User: Here are a nanobody and its target, a CheY-like receiver domain from Paracoccaceae.

Target: MSTLNLAGRRIFVVEDEALLAWDICAQIEACGGVVIGPAMSLAAAHDALQENSDLDGSVLDIRLGKEMAYPLIEPLEHAGVPVVFASSESREGIPSRYAHIPLFRKPIDFRQVAKQLFTGR

Starting nanobody: QVQLVESGGGLAQAGGSLRLSCAASGRTFIIGSVAWFRQPPGKEREFVAAGLRNGDLTYYADSVKGRFTISRDNAKNTVYLQMNSLKPEDTAVYYCAASERRFAMEESGFDYWGQGTQVTVSS

Modelled complex:
């Protein structure tokens, strides 16, 4: 089976549940990626964006406790950073202005996410 | 190299508590995460708990969640496993392990291992 190699790509992870955060971050590191985060709240995610440049991709949970991750999208897109959603929510709940962002249902396999983030770019 | 030494094992009654210690020495600055594994009698070694070196994120096996707590003494390069509400099925040899990665999870991701400490929980 082929093995994904992220070659040091910097992947921003926003996820507020410890199990899920650890799991996706472990998958990224096992494939040679660099985890930025995980940011476990919207506030932490904003801080991480201010402190880190040259992100190669991002994986956002839509719901972060009481808050939604949507405010992160415009800064990421302005910086040219690919975005995917990782969520238990269906696409029907996502505002139409974000319909262009791929959605992956939890639990996620980062190999599938990486194909979306990097293949076809 | 990193050396890990566990201590604090022993005999406990069901419902009791024990605290395991894992003292790290050597090139400890290279450690990204620490974990506890255990090997019950006649079974394969299994994951118990893990934490980042800085303590920001911890993760537990379902069988111990709410009963066990991983923690760290920043000054002593020591990681602890506080084990409360012990059950006979917690009987095992407990191993401290360390990885240079922040988010290692499976045994193959851990580069450094202690020799283990026996925990026996009687009914």
């Amino acid at each position: 089976m082929s093995t994904l190699n992220l070659a040091g790509r910097r992947i921003f992870v926003v996820e507020d549940e410890a199990l899920l955060a650890w799991d996706i971050c472990a998958q990224i590191e096992a494939c040679g990626g660099v985890v930025i985060g995980p940011a476990m709240s919207l506030a932490a995610a904003h801080d991480a964006l201010q402190e880190n440049s040259d992100l190669d991709g991002s994986v956002l949970d839509i719901r972060l406790g009481k808050e939604m991750a949507y405010p992160l999208i415009e800064p990421l897109e302005h910086a040219g950073v690919p975005v995917v959603f990782a969520s238990s929510e269906s696409r029907e709940g996502i505002p139409s202005r974000y319909a262009h962002i791929p959605l992956f249902r939890k639990p996620i396999d980062f190999r599938q996410v990486a194909k979306q983030l990097f293949t076809g770019r | 190299q990193v050396q890990l030494v566990e201590s604090g094992g022993g005999l406990a009654q069901a419902g009791g508590s024990l605290r395991l210690s894992c003292a790290a020495s050597g090139r400890t600055f290279i450690i990204g995460s620490v974990a506890w594994f255990r090997q019950p009698p006649g079974k394969e070694r299994e994951f118990v708990a893990a934490g980042l070196r800085n303590g920001d994120l911890t993760y537990y096996a379902d069988s111990v969640k709410g009963r066990f707590t991983i923690s760290r003494d920043n000054a002593k390069n020591t990681v602890y496993l506080q084990m409360n509400s012990l059950k006979p099925e917690d009987t095992a040899v407990y191993y401290c392990a360390a990885s240079e990665r922040r988010f290692a999870m499976e045994e193959s991701g851990f580069d450094y291992w202690g020799q283990g400490t026996q925990v026996t929980v009687s009914s």

How does the starting design sit?

Model: Every structure and outcome here is computed rather than measured, and numbering runs sequentially along each chain, without an antibody scheme. The nanobody gathers around Trp22, on a target helix. Its Ser33 in CDR1, Ala50, Leu52, Leu57 and Tyr59 in CDR2, and Phe103 and Met105 in CDR3 all lie against that tryptophan, while the backbone of its Ala104 hydrogen-bonds to it. The binder's Arg102 hydrogen-bonds to the target's Glu29 and to the backbone of Gly37, in a target loop.

User: The binder's Arg101 grazes the target's Glu29 and Ala30. Its Phe103 lies against the target's Trp22, Cys25, Ala26, Glu29, Val35 and Pro38, with a backbone hydrogen bond to Glu29. What is the binding outcome of Arg101Ile with Phe103Trp?

Model: A large predicted reduction. The mutant has no reliable docked structure. Tryptophan may be too bulky for the space between the target's helix and strand, but the lost arginine could also matter.

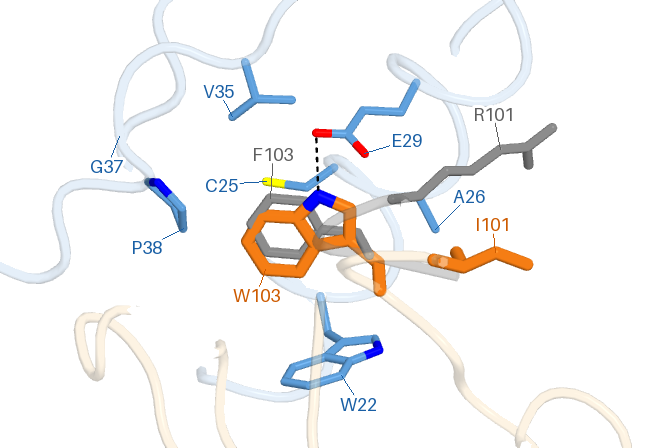
Phe103Trp and Arg101Ile near the target's Trp22, Glu29 and Val35, with old side chains gray, new ones orange and target residues blue. Each close-up shows one of several predicted models, with close polar atoms joined by dashes; the text counts only contacts that most of the models share.

User: In CDR2, Leu57 touches the target's Ala18, Trp22 and Met40, and Tyr59 touches its Leu19 and Trp22. Does Leu57Phe with Tyr59Trp bind less or more avidly than the running best?

Model: Far less avidly, by prediction, and its placement is uncertain. Both replacements add bulk beside Trp22, so crowding is plausible.

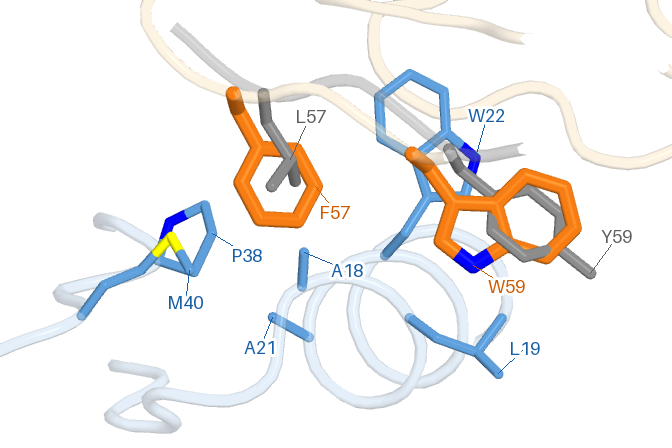
Leu57Phe and Tyr59Trp beside the target's Ala18, Leu19, Trp22 and Met40.

User: The binder's Gly51 just brushes the target's Trp22. Rank Gly51Lys, Leu57Phe and Tyr59Asn together against the running best.

Model: The running best is predicted to bind more strongly. With no dependable model of the complex, I cannot separate the effects of the added charge, the larger residue at 57 and the lost ring at 59.

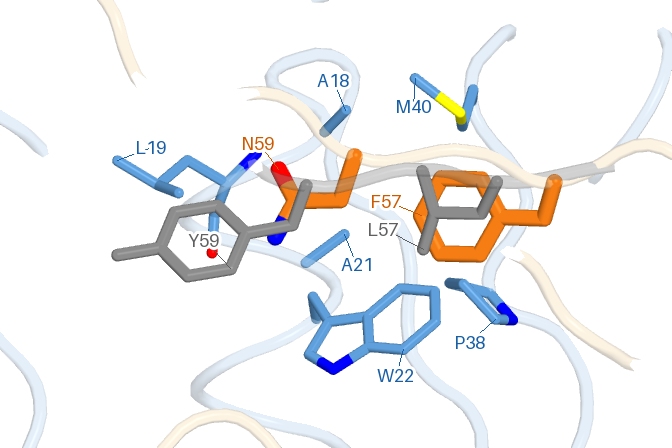
Leu57Phe and Tyr59Asn near the target's Ala18, Leu19 and Trp22.

User: The binder's Leu52 rests on the target's Trp22, as Phe103 does. Categorise Leu52Val with Phe103Leu: affinity-enhancing, reducing or neutral?

Model: Strongly affinity-reducing in the prediction, with no settled binding mode. Both side chains stay hydrophobic but shrink, possibly leaving gaps around the tryptophan.

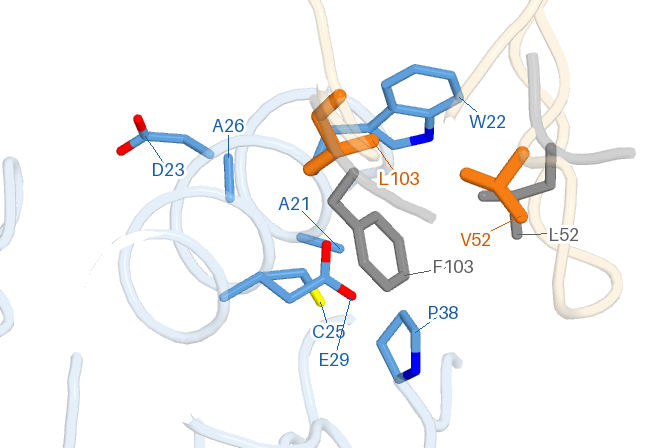
Phe103Leu and Leu52Val by the target's Trp22, Cys25 and Ala26.

User: At that same contact with Trp22, is Leu52Lys alone a gain-of-affinity replacement?

Model: No, predicted affinity falls sharply, and the nanobody cannot be placed with confidence. Lysine probably puts a charge where the target's ring is better served by a nonpolar cover.

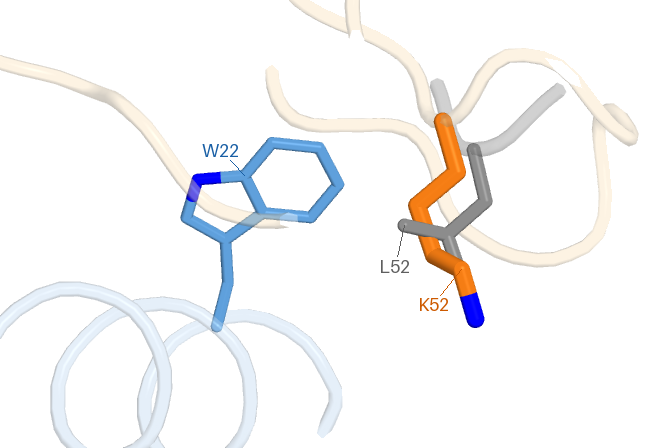
Leu52Lys next to the target's Trp22.

User: The binder's Asp56 has no lasting target contact, while Phe103 and Met105 both meet the target's Trp22. What is the outcome of Asp56Gly, Phe103Tyr and Met105Pro?

Model: A large reduction in predicted binding, without a trustworthy structure. Glycine loosens a backbone, proline restricts it, and tyrosine adds a hydroxyl. Any of these could contribute.

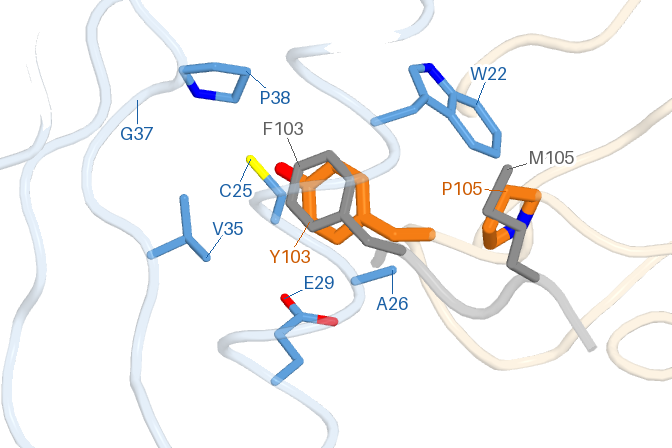
Phe103Tyr and Met105Pro near the target's Trp22, Ala26 and Val35.

User: Take Phe103Tyr alone, where the ring reaches from the target's helix to Val35 and Pro38. Less or more avid?

Model: Less avid, the prediction says, and the docking is unresolved. The only addition is a hydroxyl, which suggests that this largely nonpolar site lacks either room or a hydrogen-bond partner for it.

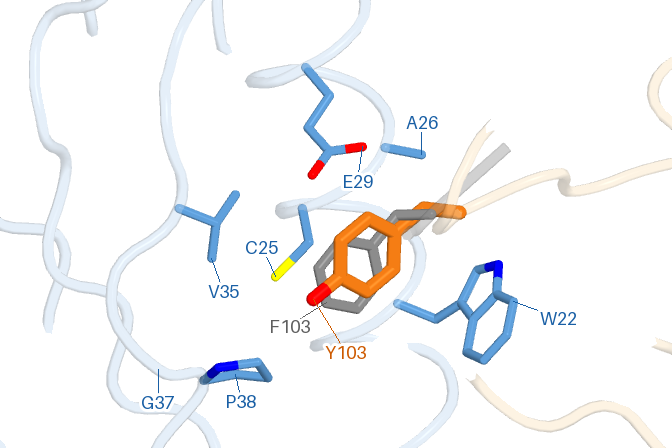
Phe103Tyr among the target's Trp22, Cys25, Val35 and Pro38.

User: The binder's Leu57 and Tyr59 flank the target's Trp22, and Arg102 hydrogen-bonds to the target's Glu29 and Gly37. How does Leu57Ile with Tyr59Ile and Arg102Leu rank?

Model: The running best appears stronger in the prediction, and the mutant's position is doubtful. Leucine cannot make arginine's side-chain hydrogen bond, and the isoleucines reshape the CDR2 surface, so the cause is ambiguous.

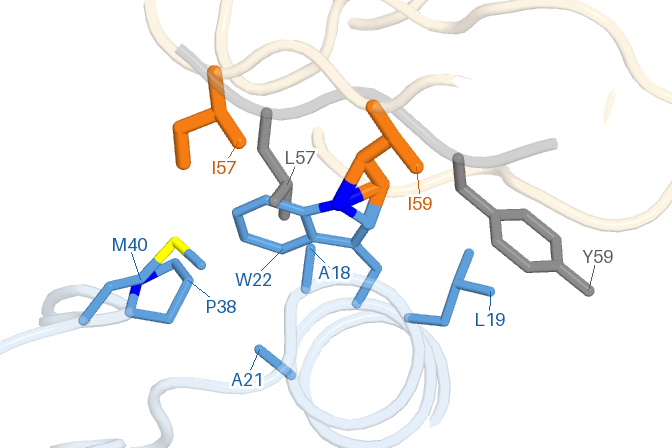
Leu57Ile and Tyr59Ile by the target's Ala18, Leu19, Trp22 and Met40.

User: Arg53, in CDR2, has no consistent contact with the target. How would you categorise Arg53Trp?

Model: Affinity-enhancing, as modelled, and this mutant becomes the running best. Trp53 also stays clear of the target, though the binder's Leu57 now reaches the target's Pro38. A shift in the loop is conceivable, but the contacts do not establish the cause.

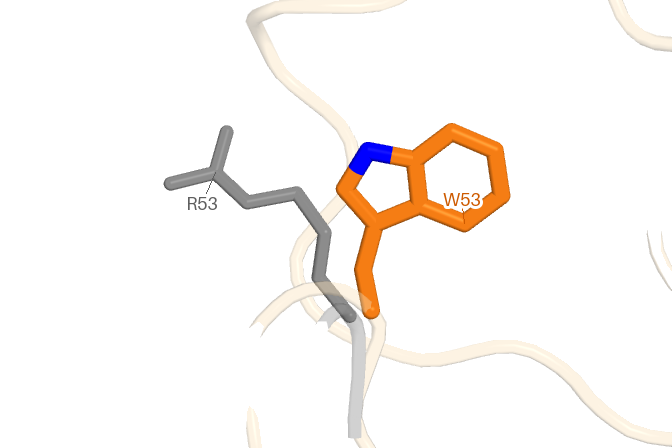
Arg53Trp, with no target residue near enough to draw.

User: With Trp53 in place, Gly51 still skims the target's Trp22 and Phe103 keeps its contacts. Is Gly51Trp with Phe103Val a gain of affinity?

Model: No, it greatly reduces predicted affinity and leaves no credible complex. Valine may underfill the phenylalanine's site, and tryptophan may not fit where glycine sits.

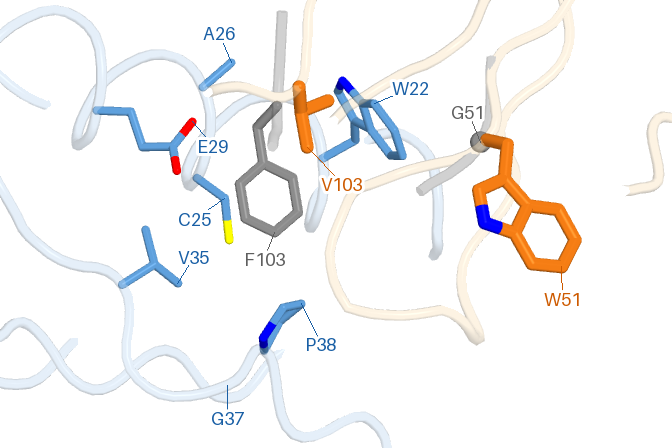
Phe103Val and Gly51Trp, laid onto the earlier design's pose, with the target's Trp22, Cys25 and Val35.

User: In the running best, Met105 touches the target's Trp22, Asp23 and Ala26, next to Phe103's site. What is the outcome of Phe103Tyr with Met105Pro?

Model: A large predicted reduction, with the binding geometry undetermined. Tyrosine alone is unfavorable in the starting design. Proline may add backbone strain, though no mutant isolates it.

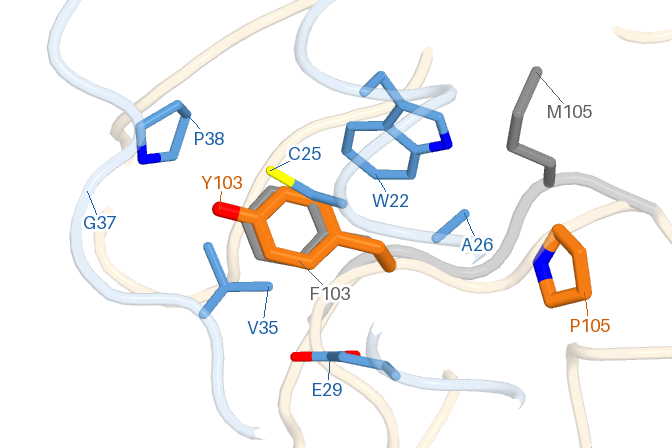
Phe103Tyr and Met105Pro with the target's Trp22, Ala26 and Glu29.

User: Does Met105Asn, changing only that contact with the target's helix, bind less or more avidly?

Model: About equally avidly, by prediction, so the running best keeps methionine. Asn105 touches only the target's Ala26. Methionine's contacts with Trp22 and Asp23 therefore seem dispensable.

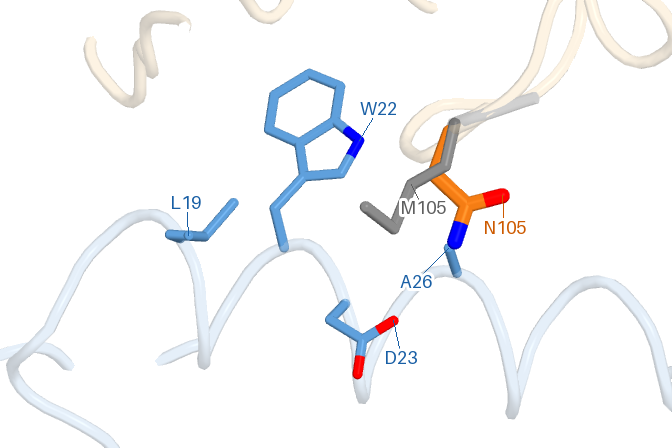
Met105Asn near the target's Trp22, Asp23 and Ala26.

User: The binder's Leu57 spans the target's Ala18, Trp22, Pro38 and Met40, Tyr59 meets Ala18, Leu19 and Trp22, and Ala104 bonds to Trp22 through its backbone. Rank Leu57Tyr with Tyr59Ile and Ala104Tyr.

Model: The running best is predicted to bind far more strongly. No convincing arrangement emerges for the mutant. The new rings could crowd Trp22, while isoleucine removes an existing aromatic contact.

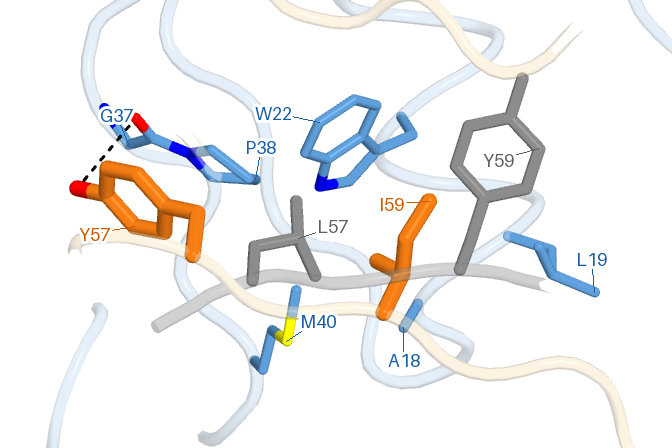
Leu57Tyr and Tyr59Ile near the target's Ala18, Trp22, Pro38 and Met40.

User: Categorise Phe103Leu on its own, at the site bordered by the target's Trp22, Cys25 and Val35.

Model: Strongly affinity-reducing, as computed, with no reliable placement. Hydrophobicity alone seems insufficient. Taken with the tyrosine result, this suggests a site suited to a flat ring with no polar tip.

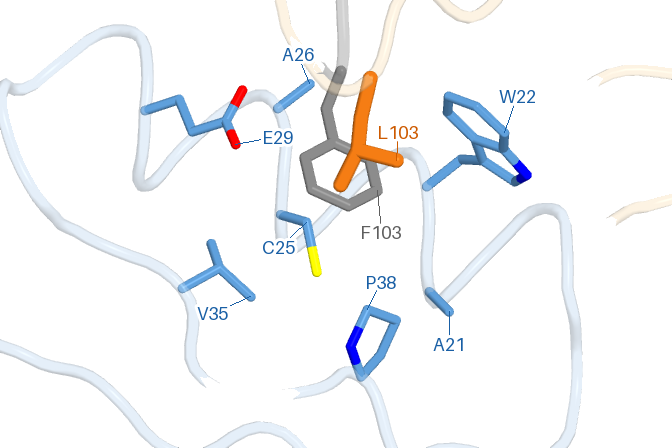
Phe103Leu among the target's Trp22, Cys25, Val35 and Pro38.

User: Leu57 bridges the target's helix and its loop residues Pro38 and Met40. Is Leu57Ser a gain-of-affinity replacement?

Model: No, predicted affinity drops steeply, and the complex is poorly defined. Serine is probably too small and polar to cover that patch. Mutants with phenylalanine, tyrosine or isoleucine here also fare worse, although each carries other replacements.

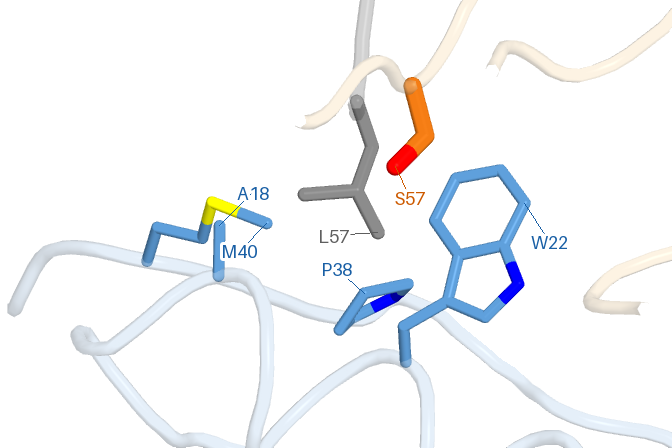
Leu57Ser facing the target's Ala18, Trp22, Pro38 and Met40.

User: The binder's Phe29, in CDR1, makes no persistent target contact, and its Thr58, in CDR2, grazes the target's Ala18. What is the outcome of Phe29Asp with Thr58Ala?

Model: A large predicted improvement, and both replacements join the running best. Asp29 stays off the target and Ala58 still only grazes Ala18, but the backbone of the binder's Phe103 gains a hydrogen bond to Trp22. The loops may settle differently. The local contacts do not explain so large a gain, and neither replacement can be credited alone.

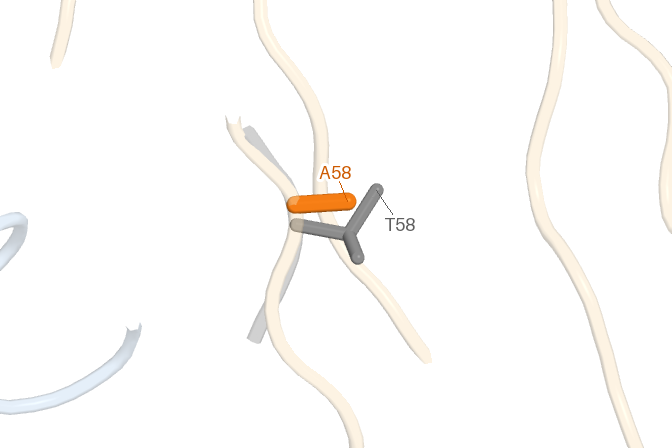
Thr58Ala, with no target residue close enough to show.

User: Asn54 in CDR2 and Glu106 in CDR3 lack regular target contacts, while Met105 lies against the target's Trp22, Asp23 and Ala26. Does Asn54Ile with Met105Lys and Glu106Pro bind less or more avidly?

Model: More avidly, in the prediction, so all three are kept. Lys105 forms a salt bridge with the target's Asp23 and still touches Ala26, while the binder's Leu57 gains contact with the target's Ala21. Ile54 and Pro106 make no sustained contact. The charge pairing is a plausible reason, and proline may stiffen CDR3, but their shares are unknown.

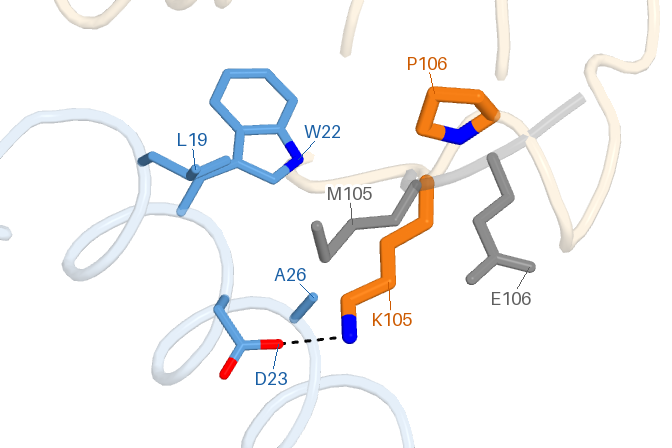
Met105Lys and Glu106Pro near the target's Trp22, Asp23 and Ala26.

User: Which design is best overall?

Model: That last mutant, carrying Phe29Asp, Arg53Trp, Asn54Ile, Thr58Ala, Met105Lys and Glu106Pro. It is predicted to bind far better than the start, with a confidently modelled interface.

Final nanobody: QVQLVESGGGLAQAGGSLRLSCAASGRTDIIGSVAWFRQPPGKEREFVAAGLWIGDLAYYADSVKGRFTISRDNAKNTVYLQMNSLKPEDTAVYYCAASERRFAKPESGFDYWGQGTQVTVSS

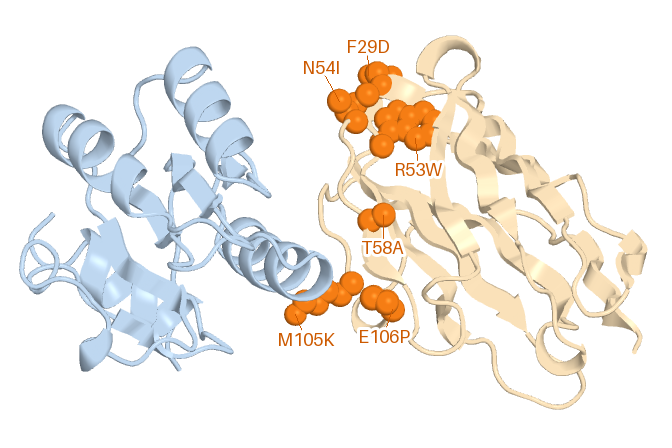
The whole final complex, with the target pale blue, the binder pale orange and side chains that differ from the start as orange spheres.

User: What does this target want from a binder?

Model: The predictions favor a close, mostly nonpolar fit around the target's Trp22. On the binder, that means phenylalanine at 103 and leucine at 52 and 57, the positions where single replacements weaken predicted binding. Ser33, Ala50 and Tyr59 complete the enclosure, and Arg102, Phe103 and Ala104 supply hydrogen bonds, though the side chains at 33, 50, 59, 102 and 104 are not tested individually. Position 105 tolerates a polar residue, and lysine there can pair with the target's Asp23.

The predictions argue against charge at 52, a small polar residue at 57, and tyrosine or leucine at 103. Extra bulk around Trp22 also fares poorly, though those larger substitutions mostly come in combination. They favor keeping that core intact and varying the residues around it, even where the reason for a gain is unclear.